The target was a universal stress protein from Myxococcaceae, possibly a single domain of it. Its binding site combined an exposed strand, a neighbouring helix and the loops around them.

Target sequence: MHSQEPGRRASRALQAEGMTMKRILVCVDGSEASGRALELAVKLARLEGAQVAVTHVAPPAVHPLEGDVGAVVEPAPELPESVLAQRAAERAKALGAPDAVWSVLSGEAPAEALARAAEAQDCDLVAVGSRGQGALARALLGSTSSQLVKLCRRPVLVVH

Starting minibinder, 64 residues: QETFLEKMIKKLAKEDGKYSPDLAKRVIKEYKDIIEIKLNSPEQEPIVEKVAKSFLKDVLEKEQ

All structures and changes in binding described here were computed by a model, and none was measured.

Initially, binder residues 34 to 38 paired backbone to backbone with the target's Val156 to His160. The following binder loop met target Cys152 and Arg153, while the binder's third helix lay against target Met19, Met21, Pro155, Lys43, Leu44 and Glu48. This design was the first running best.

The first variant, E43A+V51S, changed third-helix residues that grazed target Met19 and Leu44, respectively. It was predicted to be very harmful. The binder could not be placed reliably, leaving no contacts to explain why.

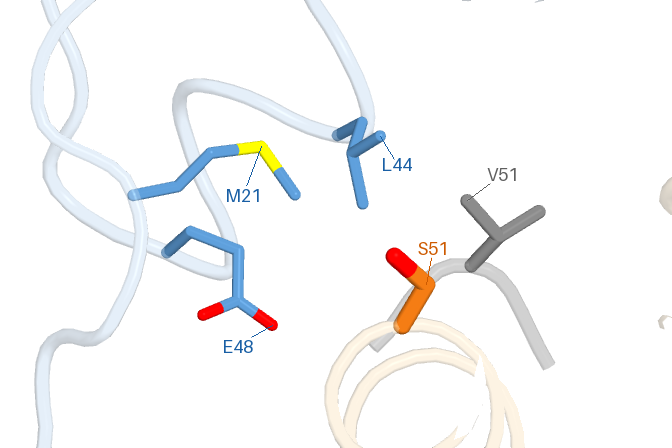
V51S near target Met21, Leu44 and Glu48, with the old side chain gray, the new one orange and target residues blue. Dashes in these pictures mark polar contacts in a single prediction; only those that persist from model to model count as bonds in the text.

In K38I+E43D+E49A, binder Lys38 had rested on target Val149 and paired with Val156, Glu43 had brushed Met19, and Glu49 had no lasting partner. The combination was predicted to be strongly harmful. All three positions kept their contact patterns, so the interface offered no clear reason.

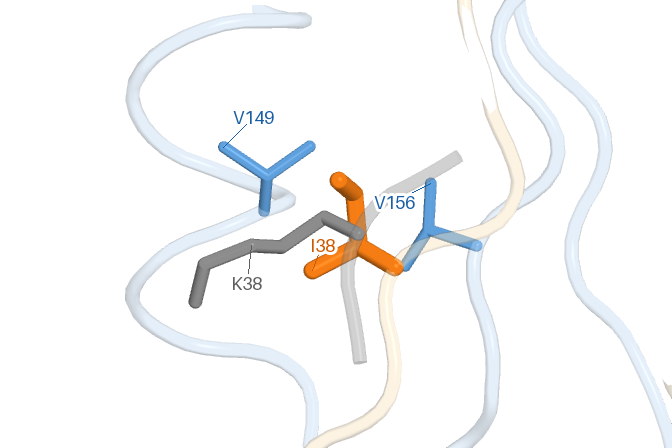
K38I beside target Val149 and Val156.

E43Q+I47L altered binder Glu43 again, along with Ile47, which sat among target Met19, Met21 and Pro155. The pair was predicted to be very harmful. Gln43 made no stable contact, and the new leucine traded target Met19 for Leu125. Binder Lys50 shifted off Met21 toward Met19, and Ser54 left Leu44. Leucine's different branching may have reseated the helix.

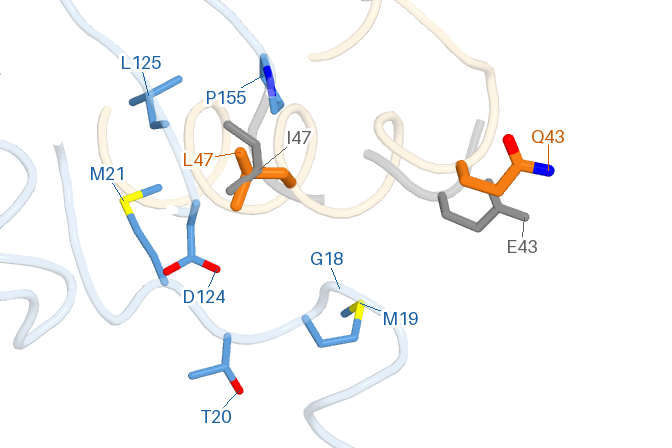
I47L+E43Q with target Met19, Met21, Leu125 and Pro155.

K38E+I47L+S54D revisited binder Lys38 and Ile47 and replaced Ser54, which lay against target Leu44. This too was predicted to be highly harmful. Glu38 kept the strand contacts and the leucine added target Asp124, but binder Leu39 lost Pro155 and Lys50 lost Met21. Asp54 met target Leu44, Leu47 and Glu48, where repulsion between the two carboxylates plausibly contributed.

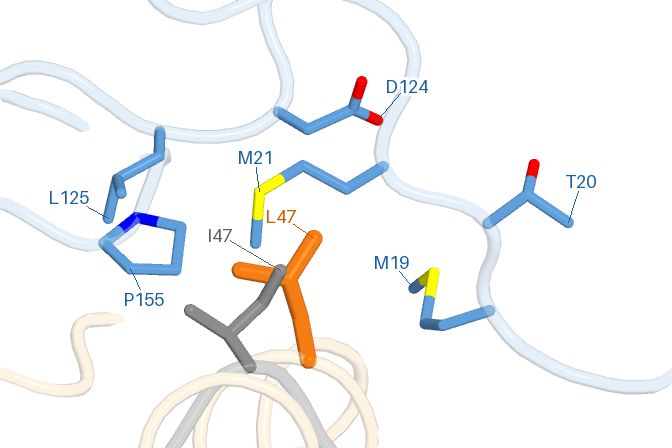
I47L among target Met19, Met21, Asp124 and Pro155.

Before Y31F+K50R+K53Q, binder Tyr31 in the second helix leaned on target Leu40, Lys50 lay across Met21 and formed a salt bridge with Glu48, and Lys53 skimmed Leu47. The substitutions were predicted to be very harmful. Phe31 only grazed Leu40, Gln53 had no regular partner, and Arg50 kept the salt bridge but exchanged target Met21 for Leu14. Poorer hydrophobic packing was a possible cause.

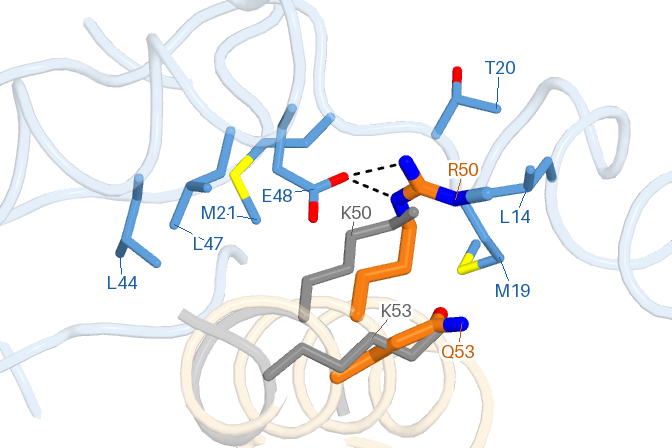
K50R+K53Q near target Leu14, Met21, Leu47 and Glu48.

E49M+K53I+S54M put hydrophobic side chains in place of the binder's unengaged Glu49, its Lys53 near target Leu47, and its Ser54 on Leu44. It was predicted to be harmful. Met49 reached target Ala16, Ile53 found no partner, and Met54 spread over Lys43, Leu44 and Leu47. Binder Asp58 stopped packing against Lys43, suggesting that the added bulk disturbed the fit nearby.

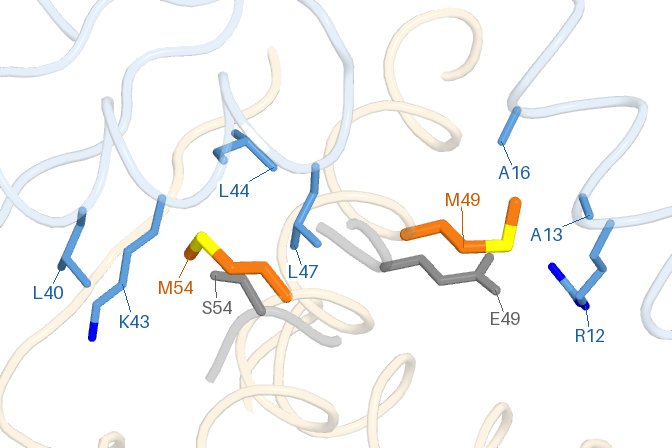
S54M+E49M with target Ala16, Lys43, Leu44 and Leu47.

G17P+I34L+I37L changed binder Gly17, in a loop outside the interface, Ile34, backbone-bonded to target His160, and Ile37, in light contact with Val156 and Leu157. The variant was predicted to be helpful and became the running best. Leu34 kept the backbone bond, and Leu37 settled against Leu157. Binder Lys50 gained target Met19, while Ile47 lost Met21. Closer strand packing or a loop stiffened by proline could have helped, but neither was tested alone.

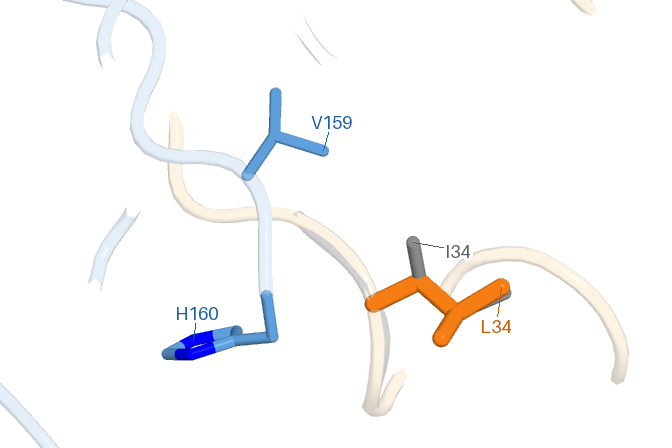
I34L beside target Val159 and His160.

On this background, I35V+E36S+P46G trimmed binder Ile35, seated on target Leu157 and Val159, Glu36, paired with Val158, and Pro46, resting on Met19. It was predicted to be harmless but no improvement, and was not kept. Val35 and Gly46 made only light contacts. Ser36 retained the backbone pairing, which may explain some of the tolerance.

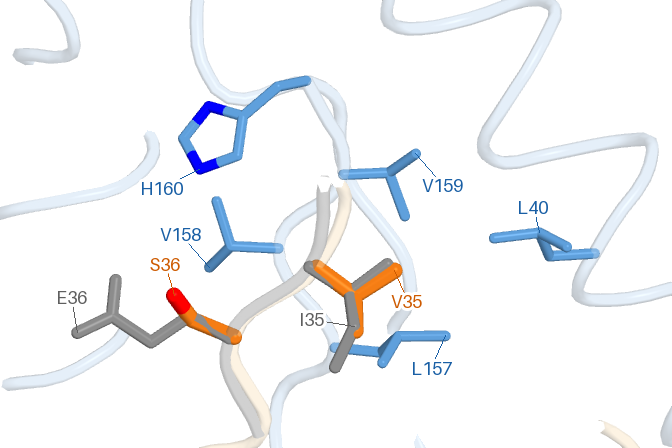
I35V+E36S along target Leu157, Val158 and Val159.

E36D+N40R+D58S involved binder Glu36, the loop residue Asn40 against target Arg153, and Asp58, salt-bridged to Lys43. The predicted effect was neutral, and the running best stood. Asp36 stayed paired, Arg40 added hydrogen bonds to the backbone of target Lys150 and Cys152, and Ser58 hydrogen-bonded to Lys43. Gains in the loop may have offset the lost salt bridge.

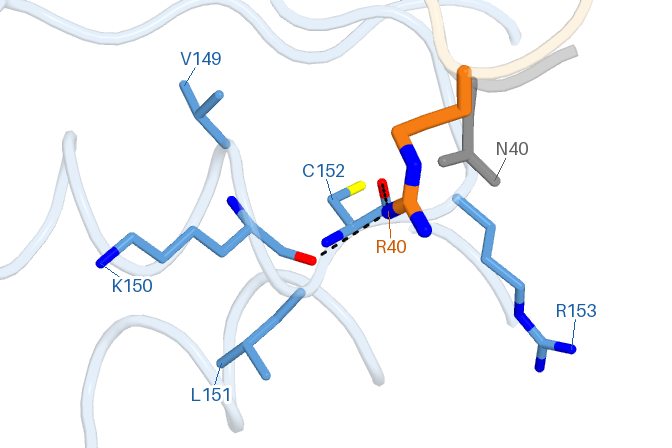
N40R beside target Lys150, Cys152 and Arg153.

L34Y+L37W+F55Q replaced binder residues that met target His160, Leu157 and Leu40, respectively. It was predicted to be severely harmful, and no dependable binding arrangement emerged. Two large aromatics may have crowded the strand region, or losing phenylalanine may have weakened hydrophobic packing.

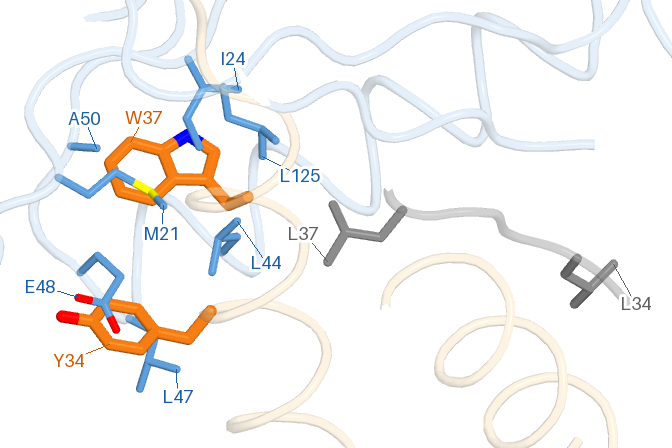
L34Y+L37W laid onto the earlier design's pose, near target Met21, Leu44 and Leu125.

In I35E+S54Y, binder Ile35 had covered target Leu157 and Val159, and Ser54 had touched Leu44. The pair was predicted to be very harmful. Glu35 made a backbone bond to Val158 but lost the isoleucine's packing, and binder Lys38 came unpaired from Val156. Tyr54 spread across target Leu40, Lys43, Leu44 and Leu47. A charge on a hydrophobic patch and bulk between the helices were both plausible causes.

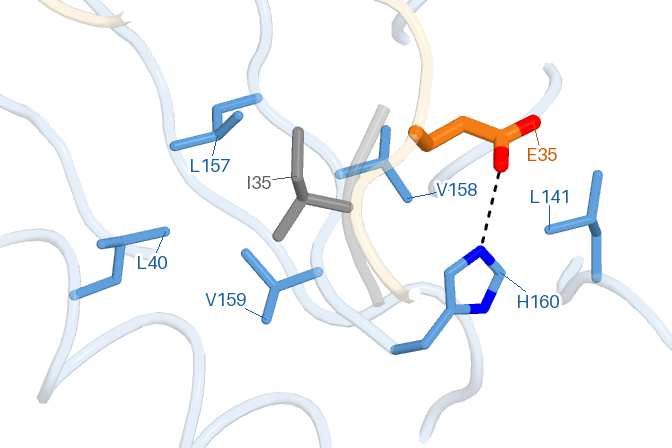
I35E with target Leu157, Val158 and Val159.

L39Q+K50R+K57R altered binder Leu39, which lay on target Pro155; Lys50, which touched target Met19, Met21 and Glu48; and Lys57, which skimmed target Leu47. Together they were predicted to be harmful. Gln39 had no lasting partner, while Arg57 lay against Leu47 and bonded to its backbone. Arg50 kept the salt bridge but left both methionines, including a hydrogen bond to the backbone of Met19. The losses at 39 and 50 may have outweighed the gain at 57.

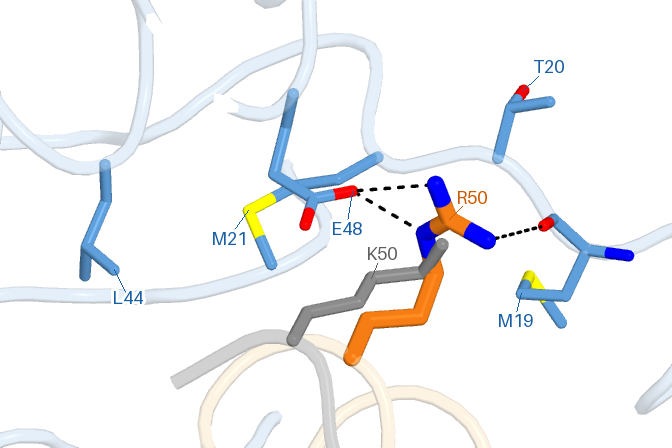
K50R near target Met19, Met21 and Glu48.

D33F+S54R changed binder Asp33, which grazed target His160, and again Ser54 on Leu44. A strongly harmful effect was predicted. Phe33 remained peripheral, Arg54 lay against target Lys43 and Leu44, and binder Tyr31 lost Leu40. As before, a larger residue at 54 may have disturbed how the helices met.

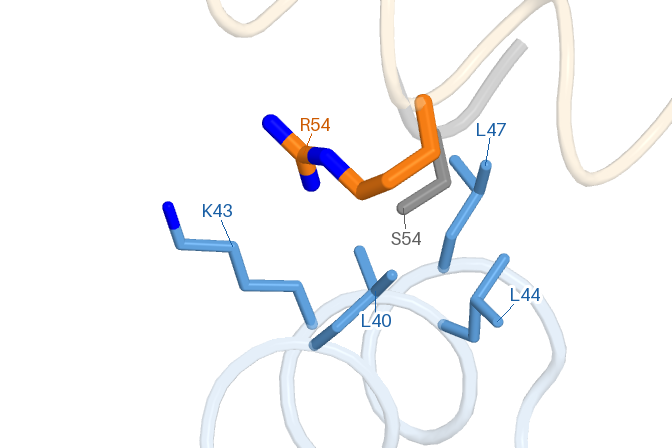
S54R beside target Leu40, Lys43, Leu44 and Leu47.

Q44D+P46K fell early in the binder's third helix, where Gln44 had bonded to the backbone of target Arg153 and rested on Pro155, and Pro46 had touched target Met19. The variant was predicted to be harmful. Asp44 kept Pro155 but not the hydrogen bond, and Lys46 found no stable partner. Binder Ile47 and Lys50 also stopped packing against Met19, so this end of the helix had probably loosened.

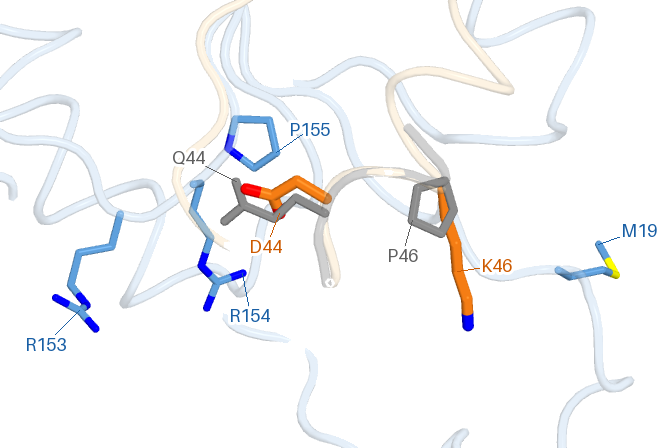
Q44D+P46K with target Met19, Arg153 and Pro155.

K38H+N40K replaced binder Lys38, in contact with target Val149 and Val156, and Asn40, against target Arg153. It was predicted to be helpful and became the running best. His38 preserved the strand contacts, and binder Glu36 gained a hydrogen bond to target His160. Lys40 bonded to the backbone of target Val149 and Lys150 while lying along Cys152 and Arg153. Its amine likely suited the carbonyls exposed at the end of that target helix, though its share of the gain was not isolated.

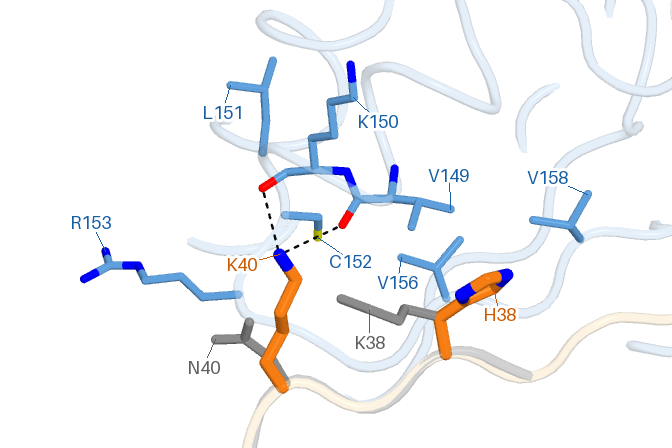
N40K+K38H near target Val149, Lys150, Cys152, Arg153 and Val156.

From there, L34I+Q44W+K50Y changed binder Leu34, paired with target His160; Gln44, on target Arg153 and Pro155; and Lys50, on target Met19, Met21 and Glu48. It was predicted to be harmless, without benefit, and was not carried forward. Ile34 and Trp44 kept the earlier contacts, the tryptophan adding target Arg154. Tyr50 gave up Met19 and the salt bridge but covered target Met21, Leu44, Leu47 and Glu48, bonding to the backbone of Leu44 and Glu48. Broader packing may have compensated.

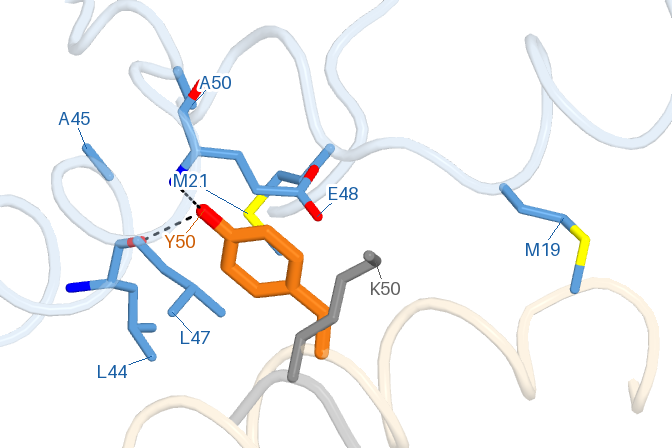
K50Y among target Met21, Leu44, Leu47 and Glu48.

D33R+K40E reversed the charges of binder Asp33, lightly touching target His160, and Lys40, bonded to target Val149 and Lys150. The pair was predicted to be harmful. Arg33 only brushed target Arg138 and His160, and Glu40 retained just Arg153. A carboxylate cannot donate hydrogen bonds to backbone carbonyls, which probably contributed.

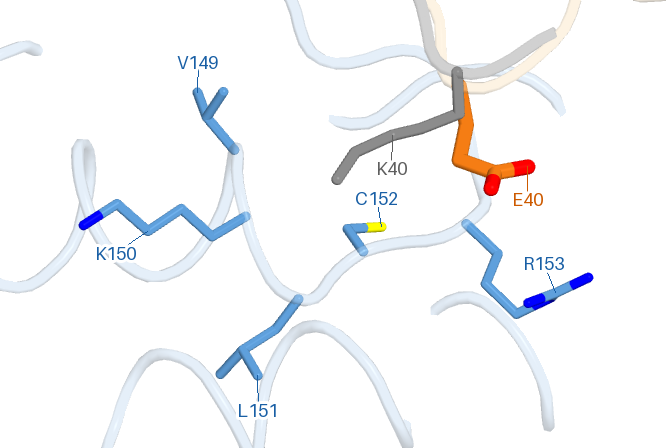
K40E beside target Val149, Lys150 and Arg153.

The best design overall carried G17P+I34L+I37L+K38H+N40K. It was predicted to bind far better than the start, with a confidently modelled interface.

Final sequence: QETFLEKMIKKLAKEDPKYSPDLAKRVIKEYKDLIELHLKSPEQEPIVEKVAKSFLKDVLEKEQ

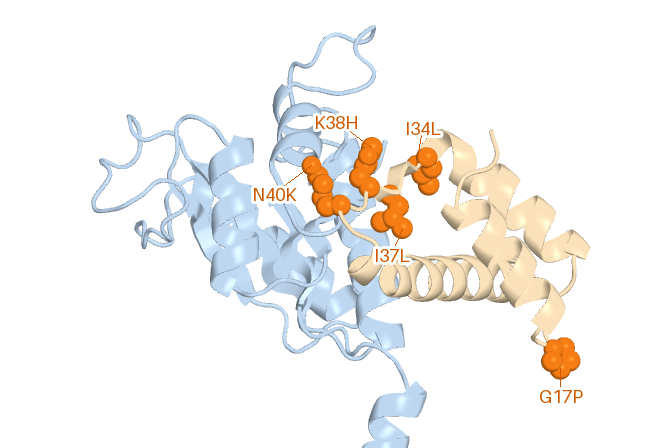
The final complex, with the target pale blue, the binder pale orange and side chains that differ from the start as orange spheres.

Because substitutions always came in groups, preferences at single positions remained inferences. The predictions favored a binder strand paired with target Val156 to His160, with moderately sized aliphatic residues at 34, 35 and 37, including leucine at 37 against target Leu157. Position 36, paired through its backbone, tolerated smaller polar residues. Histidine at 38 with lysine at 40 did best, the lysine donating hydrogen bonds to the target backbone. Along the loop and third helix, the favored design kept Leu39 and Ile47 on target Pro155, a hydrogen-bond donor at 44 for target Arg153, and a small serine at 54 against target Leu44. At 50, lysine or tyrosine reached both target Met21 and Glu48.

The predictions disfavored variants with acidic residues at binder positions 35, 38, 40 or 44, large aromatics at 34 and 37, leucine at 47, arginine at 50, or any of the larger residues tried at 54. Every variant that replaced binder Glu43 was also predicted to be very harmful, although its slight contact with the target did not explain why.